The target is a TfoX/Sxy family protein from an Actinomycetes bacterium.

Target sequence: MTDEPEAYRRLVEALLASDPAVSEAQMMGMPSLKLGSKMFGGLTGGHLVLRIGRGRAGELIESGRAKPFDPSGRDRPMKDWAMFPEPDDDWLALAEEAKGQTL

Starting nanobody, numbered sequentially along the chain: EVQLVESGGGLVQPGGSLRLSCAASGRTFGILDMGWFRQAPGQEREFVALIITSNGRTDYSDSAKGRFTISRDNAKNTVYLQMNSLKPEDTGVYFCAAVLVGRYMTEYWGQGTQVTVSS

Predicted starting complex, target first:
């Protein structure tokens, strides 16, 4: 099991407390976040991944705030997703953006 | 749009070994991780092992550590579970699973392969 950063636990608790449509799930042991039936984020390898939208993902990656999310490892990043390898206080705000894109 | 097919299950004596295979087909590009779960009769499905596609990192349940090894052949989109020192408690249906990243993340499951460990 991958260790959960404290920042991830904080964002999950905040989202669950503020939005009854948000739920936490495990996808093959991966902590994940759903809005209704739609999985918009989670934690893989200690890194937060969020479906935050192509435009916003591009901005975050260009500015250095995020990394491309490339599940294959073969330089084929998923354009609507971004990866956040370092725990940060702004993870909750980023997760709220991703949630807003999921509606 | 991903299909997972397990093979390699069977009947084995305690202390024996088996190697399970899981071949992924279809839209496999976005597979984030693949892994194995098992279910004994009357029990909930439980995690056994996983491997992350991008970097090959693995994770194991406490019961699998030291006895089971998950590995992956990237060229074939196939994962393996080498199971050594098998015990009757390992008996169950072994399911391959994968998380696919697309518009959203989706979980896919195989049909399962039976492993029976008995003397």
């Amino acid at each position: 099991m991958t260790d959960e950063p404290e920042a991830y636990r904080r964002l999950v608790e905040a989202l669950l407390a503020s939005d009854p449509a948000v739920s936490e799930a495990q996808m093959m042991g991966m902590p994940s976040l759903k809005l209704g039936s739609k999985m918009f984020g989670g934690l893989t390898g200690g890194h937060l991944v969020l479906r935050i939208g192509r435009g916003r993902a591009g901005e975050l990656i260009e500015s250095g705030r995020a990394k491309p999310f490339d599940p294959s490892g073969r330089d084929r990043p998923m354009k609507d997703w971004a990866m956040f390898p370092e725990p940060d206080d702004d993870w909750l705000a980023l997760a709220e953006e991703a949630k807003g894109q999921t509606l | 749009e991903v299909q997972l097919v397990e093979s390699g299950g069977g009947l084995v004596q305690p202390g024996g070994s088996l190697r399970l295979s899981c071949a992924a087909s279809g839209r496999t590009f976005g597979i984030l991780d693949m892994g194995w779960f098992r279910q004994a009769p009357g029990q909930e499905r439980e995690f056994v092992a996983l491997i992350i596609t991008s970097n090959g990192r693995t994770d194991y349940s406490d019961s699998a550590k030291g006895r089971f090894t998950i590995s992956r052949d990237n060229a074939k989109n196939t994962v393996y579970l080498q199971m050594n020192s098998l015990k009757p408690e390992d008996t169950g249906v072994y399911f391959c699973a994968a998380v696919l990243v697309g518009r959203y993340m989706t979980e896919y499951w195989g049909q399962g392969t039976q492993v029976t460990v008995s003397s």

All structures and binding outcomes here were computed rather than measured.

The first trial put serine in place of the nanobody's Leu32 and leucine in place of its Met105, and the predicted effect was negative. The variant could not be placed reliably on the target. In the starting design, Leu32 in CDR1 lay against the target's Met30, Phe69 and Pro71, while Met105 in CDR3 reached target Met27, Met30, Met39, Phe69 and Trp81. Both substitutions shortened side chains on a hydrophobic surface, so either could have been responsible.

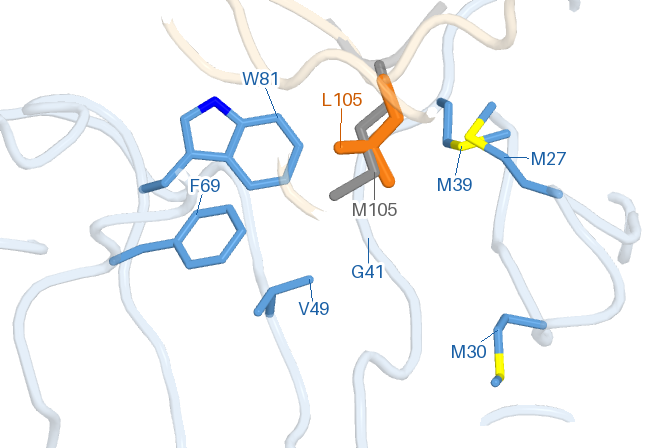
Leucine in place of binder Met105 near target Met27, Met39 and Trp81, with the old side chain gray, the new one orange and target residues blue. Dashes in these pictures mark polar contacts in a single prediction; some don't hold up in repeat predictions, and the text doesn't count them.

With phenylalanine in place of Leu32 and arginine in place of CDR2's Ile52, the nanobody ranked far lower. No dependable binding pose emerged. Ile52 had made no consistent target contact. The ring may have been too bulky for leucine's site, though the arginine could also have disturbed CDR2.

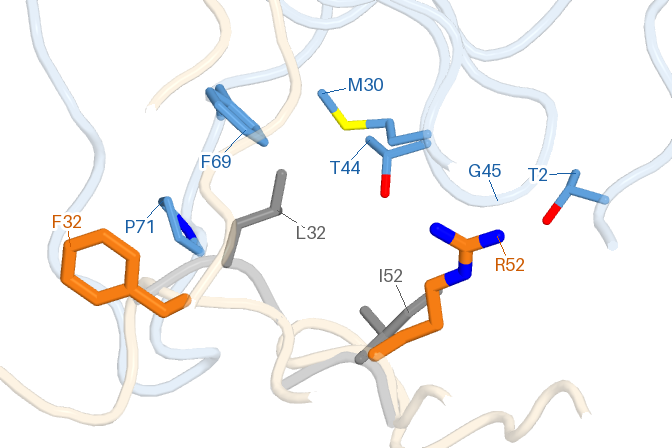
Phenylalanine at binder position 32 and arginine at 52, laid onto the earlier pose, with target Thr2, Met30, Phe69 and Pro71.

Serine in place of Asp33, together with leucine in place of Gly102, came out behind in the prediction. Asp33 had only grazed target Met28, whereas Gly102 in CDR3 had hydrogen-bonded through its backbone to target Trp81. Glycine allows backbone shapes that leucine resists, a possible cause, but the new pose was too uncertain to check.

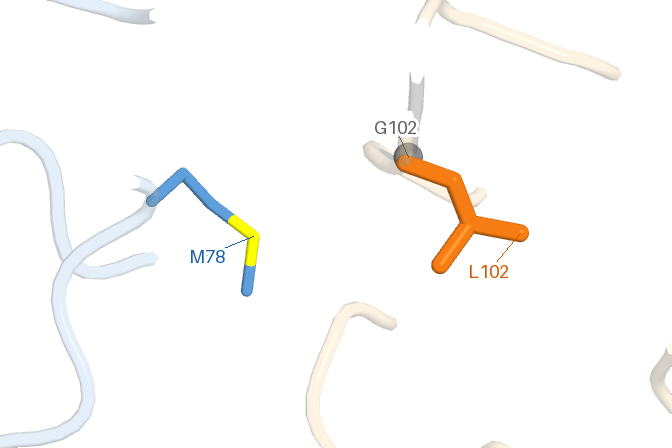
Leucine in place of binder Gly102, with target Met78.

The next trial, alanine in place of Ser54 and isoleucine in place of Glu107, ranked lower. Ser54 in CDR2 had shared a backbone hydrogen bond with target Pro71, which alanine could in principle keep. Glu107 in CDR3 had rested on target Met27 and hydrogen-bonded to the backbone of Met28, a bond that an isoleucine side chain cannot make. No trustworthy pose showed what survived.

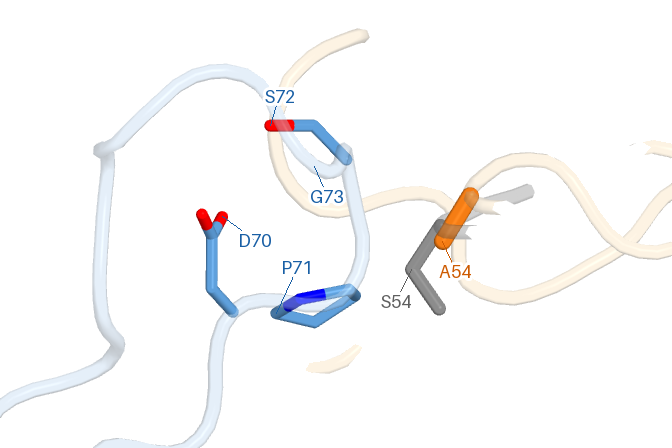
Alanine in place of binder Ser54, with target Asp70, Pro71, Ser72 and Gly73.

For isoleucine in place of Leu32 and serine in place of Asp59, the predicted effect was negative. The complex was poorly defined. Asp59 in CDR2 had merely brushed target Thr2. Isoleucine is as hydrophobic as leucine but branches nearer the backbone, so shape may matter against the target's Met30, Phe69 and Pro71.

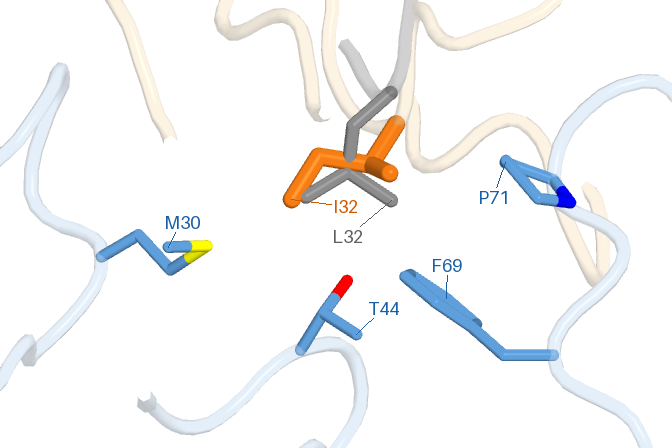
Isoleucine in place of binder Leu32, with target Met30, Phe69 and Pro71.

A variant with tyrosine in place of Leu32, serine in place of Tyr104 and valine in place of Glu107 came out far behind in the prediction. It found no convincing position on the target. Serine could hardly cover target Lys38 and Arg51 as the CDR3 tyrosine had, valine lacked glutamate's hydrogen-bonding group, and position 32 again carried a ring. Their effects could not be separated.

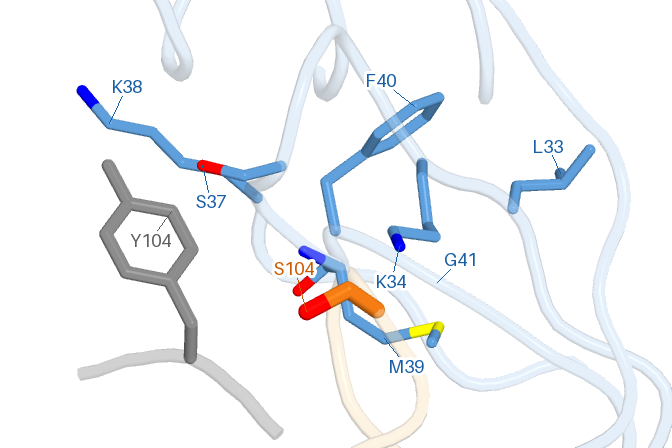
Serine in place of binder Tyr104, laid onto the earlier pose, with target Lys38, Met39 and Phe40.

Isoleucine in place of Asp33 and glutamate in place of Arg103 had a positive predicted effect, and this variant became the parent. Where aspartate had grazed target Met28, isoleucine settled against both Met28 and Met30, a better chemical match for methionines. In CDR3, Arg103 had held a positive charge near the target's Arg51. Glutamate kept the backbone hydrogen bond to Arg51 and replaced the likely repulsion with a salt bridge. Either substitution could have helped. Elsewhere, the binder's Thr53 gained a hydrogen bond to the backbone of target Pro71, its Ser54 leaned on that proline, and its Tyr104 bonded to the backbone of target Leu103.

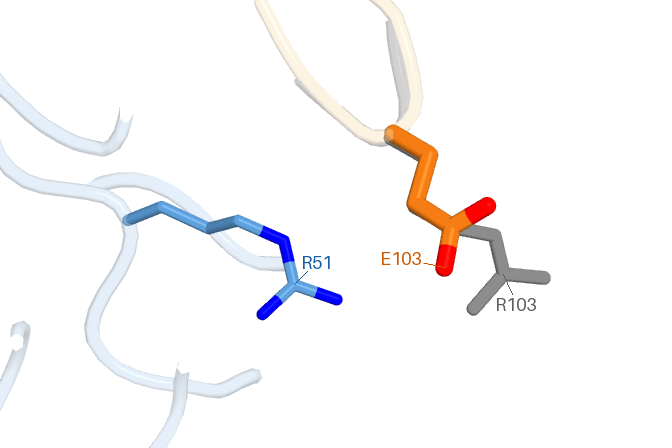
Glutamate in place of binder Arg103, with target Arg51.

The parent was then given aspartate in place of Leu32 and alanine in place of Leu50, and it ranked far lower. The prediction settled on no clear pose. Leu50 in CDR2 had been only marginally in contact with target Met28. Burying a carboxylate against the target's Met30, Phe69 and Pro71 would be costly, making aspartate the likelier cause.

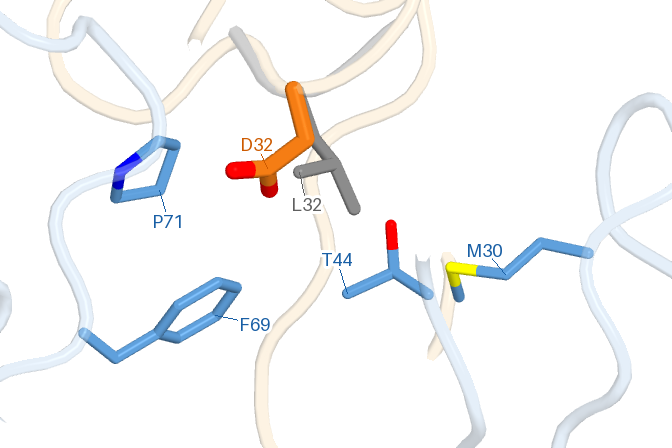
Aspartate in place of binder Leu32, laid onto the earlier pose, with target Met30, Phe69 and Pro71.

With isoleucine in place of Thr53 and leucine in place of Met105, the design came out ahead in the prediction and became the new parent. Isoleucine gave up threonine's hydrogen bond and only skimmed target Pro71 and Ser72, while binder Ser54 stopped leaning on Pro71. Leu105 lost methionine's reach to target Met30 and Phe69, but kept Met27, Met39 and Trp81 and added a backbone-to-backbone hydrogen bond with Met39. The neighboring Tyr104 picked up target Phe40. Perhaps the shorter side chain let CDR3 sit closer to that strand. Leu105 had also appeared in the first trial, so the setback there may have come from Ser32, although the parents differed.

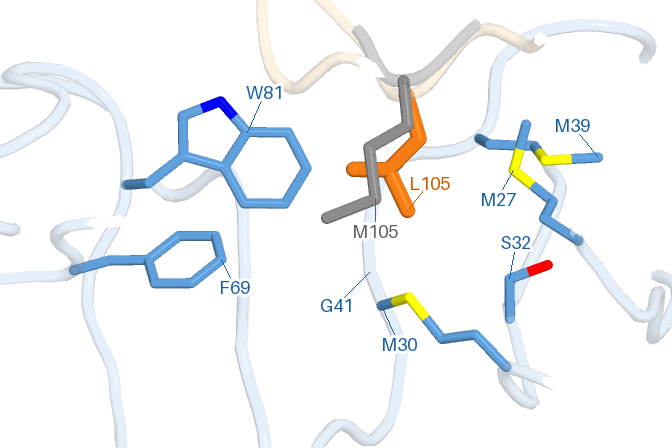
Leucine in place of binder Met105, with target Met27, Met30, Met39, Phe69 and Trp81.

Glutamine in place of Val99 and threonine in place of Val101 had a strongly negative predicted effect. The binding geometry became uncertain. These CDR3 valines had covered hydrophobic patches, Val99 on target Met27 and Met28, and Val101 on target Phe69, Pro71, Met78 and Trp81. Threonine nearly matches valine in shape, so added polarity at one or both positions was a plausible explanation.

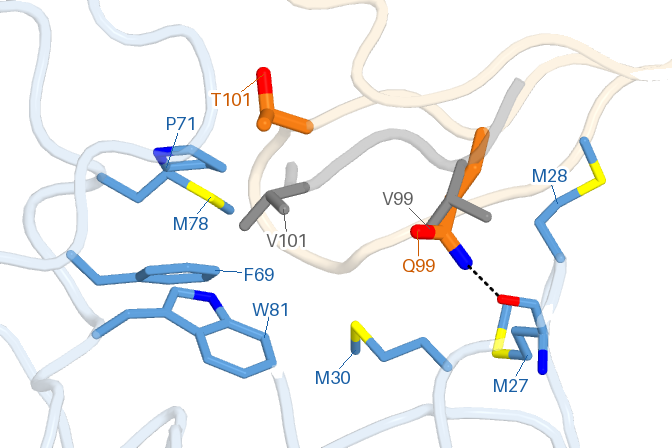
Glutamine at binder position 99 and threonine at 101, with target Met27, Met28, Phe69, Met78 and Trp81.

Phenylalanine in place of Ile31, paired with asparagine in place of Gly35, ranked far lower. Like the isoleucine, Phe31 stayed at the fringe of target Pro71 and Ser72. Asn35 pressed on target Met28, which glycine had hardly reached, and the binder's Trp109 also met Met28 while Ile33 lost it. A polar side chain may have crowded the methionine's site, but these modest shifts did not fully explain so large a drop.

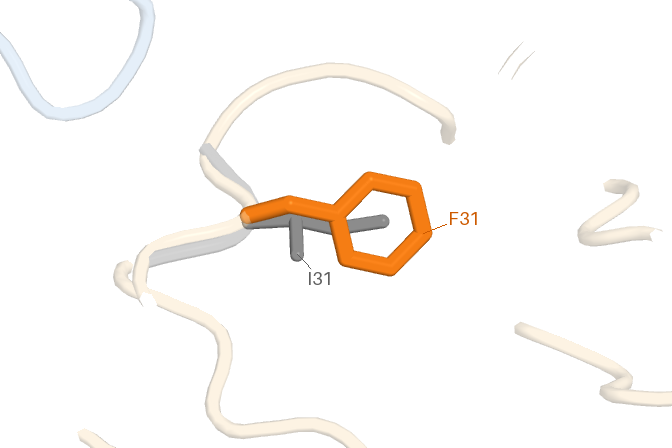
Phenylalanine in place of binder Ile31, with no target residue close enough to be drawn.

A design carrying glutamate in place of Leu32 and methionine in place of Gly35 came out far behind in the prediction. It had no reliable pose. Glutamate brought charge to leucine's hydrophobic site, and methionine added bulk beside target Met28. As with Asn35, lack of room was a possibility.

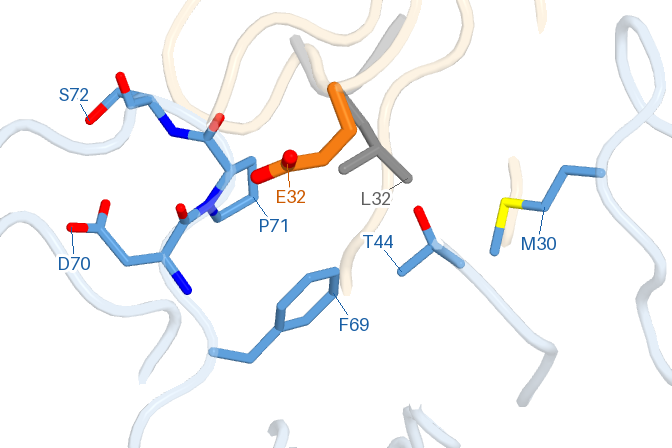
Glutamate in place of binder Leu32, laid onto the earlier pose, with target Met30, Phe69 and Pro71.

The predicted effect of threonine in place of Ala97 and glutamine in place of Glu103 was negative. Thr97, at the base of CDR3, touched target Met28 as alanine had, though binder Glu107 lost its hydrogen bond to that residue's backbone. Gln103 retained the backbone hydrogen bond to target Arg51 but not the salt bridge. Since glutamine is close to glutamate in size, this suggested that the charge was useful, without ruling out a cost from Thr97.

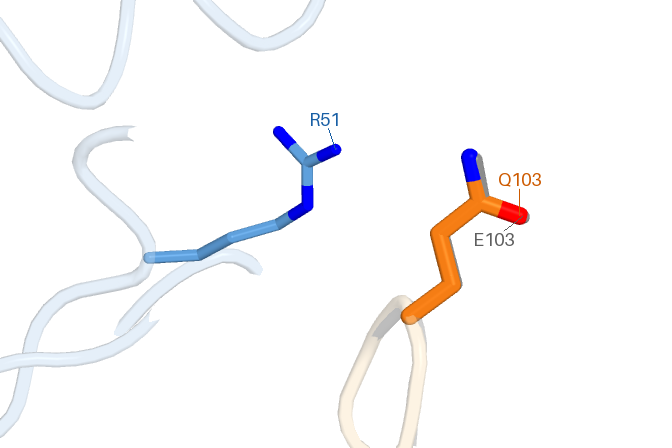
Glutamine in place of binder Glu103, with target Arg51.

Leucine in place of both Phe29 and Gly30, with phenylalanine in place of Ala97, ranked far lower. Where this variant would sit was unclear. In CDR1, Phe29 had lain against target Met78, and Gly30 had just reached target Pro71 and Met78. A ring at 97 could have overfilled the space beside target Met28, but the CDR1 substitutions might also have contributed.

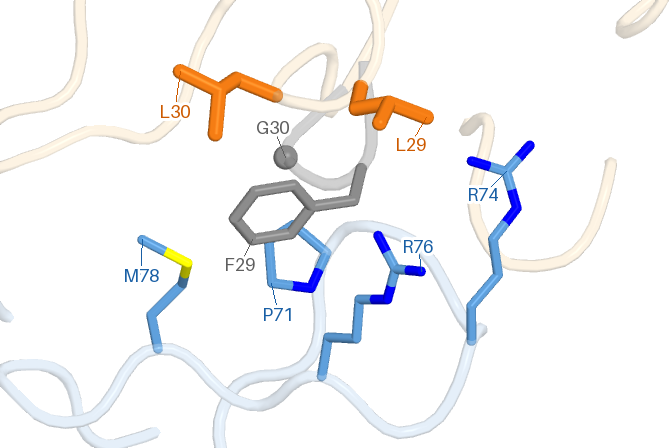
Leucines in place of binder Phe29 and Gly30, with target Pro71, Arg74, Arg76 and Met78.

Another trial combined phenylalanine in place of Gly30, isoleucine in place of Leu32 and threonine in place of Val99, with a strongly negative predicted effect. The pose could not be trusted. Ile32 had already featured in a lower-ranked design, and Thr99, like the earlier glutamine, offered a polar group to the target's Met27 and Met28. The ring's effect at 30 remained unknown.

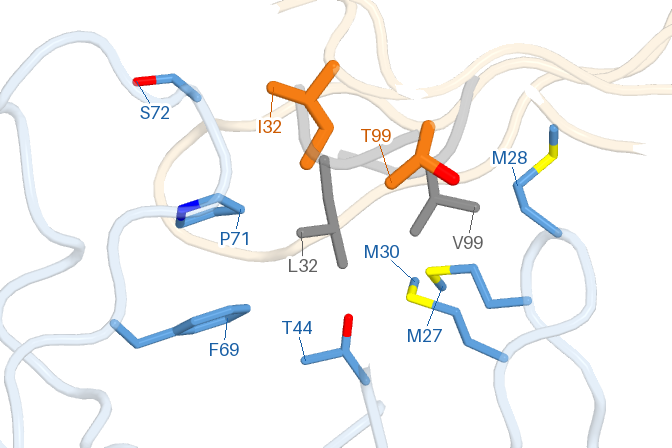
Isoleucine at binder position 32 and threonine at 99, with target Met27, Met28, Met30, Phe69 and Pro71.

With leucine in place of Ile31, valine in place of Ile53 and asparagine in place of Val101, the nanobody came out far behind in the prediction. No well-defined complex resulted. Both isoleucines had been peripheral, near target Pro71 and Ser72, and their replacements were conservative. Suspicion therefore fell on the amide at 101, which faced the same hydrophobic patch as the earlier threonine.

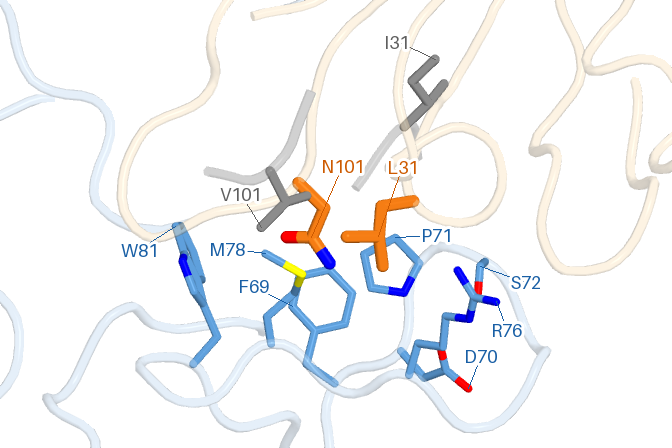
Asparagine at binder position 101 and leucine at 31, laid onto the earlier pose, with target Phe69, Pro71, Met78 and Trp81.

Arginine in place of Tyr104 and methionine in place of Leu105 ranked far lower. The variant lacked a credible pose. Tyr104 had spread across the target's Lys38, Met39, Phe40, Arg51 and Thr102, so arginine removed a broad ring and brought positive charge toward basic residues. Met105 had supported a defined interface in earlier parents, which made arginine the more likely source of so large a fall.

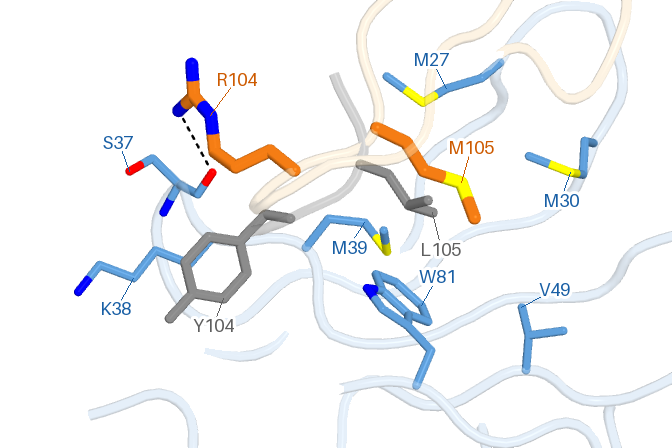
Arginine at binder position 104 and methionine at 105, with target Met27, Lys38, Met39 and Trp81.

Arginine in place of Gly30, aspartate in place of Asn55 and glycine in place of Leu100 had a positive predicted effect, and all were kept. Arg30 lay against target Met78, which glycine had only brushed. Positions 55 in CDR2 and 100 in CDR3 had no consistent target contact before or after, so any influence was presumably indirect. The binder's Thr28 gained a hydrogen bond to target Arg74, Phe29 gained a backbone hydrogen bond to target Ser72, and Ile53 moved against Ser72. Hydrogen bonds were lost from binder Ser54, Gly102 and Glu107 to target Pro71, Trp81 and Met28, respectively. This exchange did not identify which substitution helped.

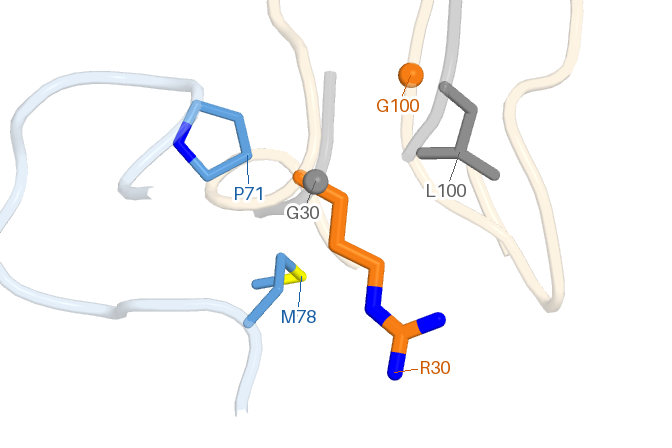
Arginine in place of binder Gly30 and glycine in place of Leu100, with target Pro71 and Met78.

That design was the best overall, ranking far higher than the start in the prediction, with a moderately confident interface. It carried Arg30, Ile33, Ile53, Asp55, Gly100, Glu103 and Leu105.

Final sequence: EVQLVESGGGLVQPGGSLRLSCAASGRTFRILIMGWFRQAPGQEREFVALIIISDGRTDYSDSAKGRFTISRDNAKNTVYLQMNSLKPEDTGVYFCAAVGVGEYLTEYWGQGTQVTVSS

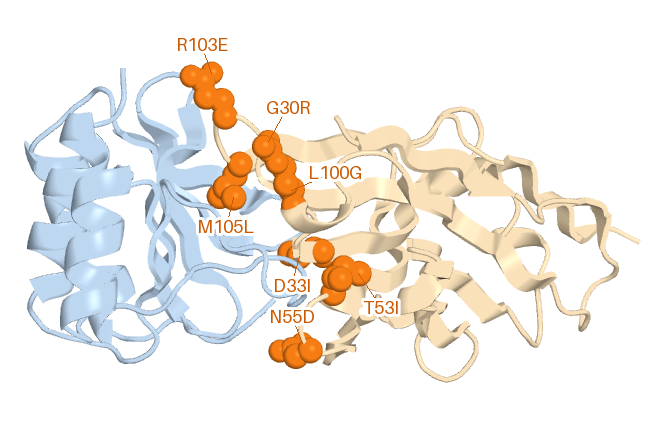
The whole final complex, with the target pale blue, the binder pale orange and side chains that differ from the start as orange spheres.

For this target, the predictions favored compact hydrophobic side chains on its methionines and aromatic residues. In the binder, that meant Leu32 against target Met30, Phe69 and Pro71; Ile33 against Met28 and Met30; Val99 against Met27 and Met28; Val101 against Phe69, Pro71, Met78 and Trp81; and Leu105 against Met27 and Trp81, with a backbone bond to Met39. At the edge, they favored the binder's Tyr104 across target Lys38 to Phe40, and glutamate at binder position 103 beside target Arg51, although only its backbone hydrogen bond was evident in the final model. Binder residues 28 to 30 added contacts along the target loop from Ser72 to Met78.

The predictions went against designs that replaced the binder's Leu32 or Tyr104, put polar residues at 99 or 101, or enlarged Gly35 or Ala97 beside target Met28. Positive charge near target Arg51 also looked unfavorable. Every trial changed more than one residue, so each of these preferences remains an inference from combined substitutions.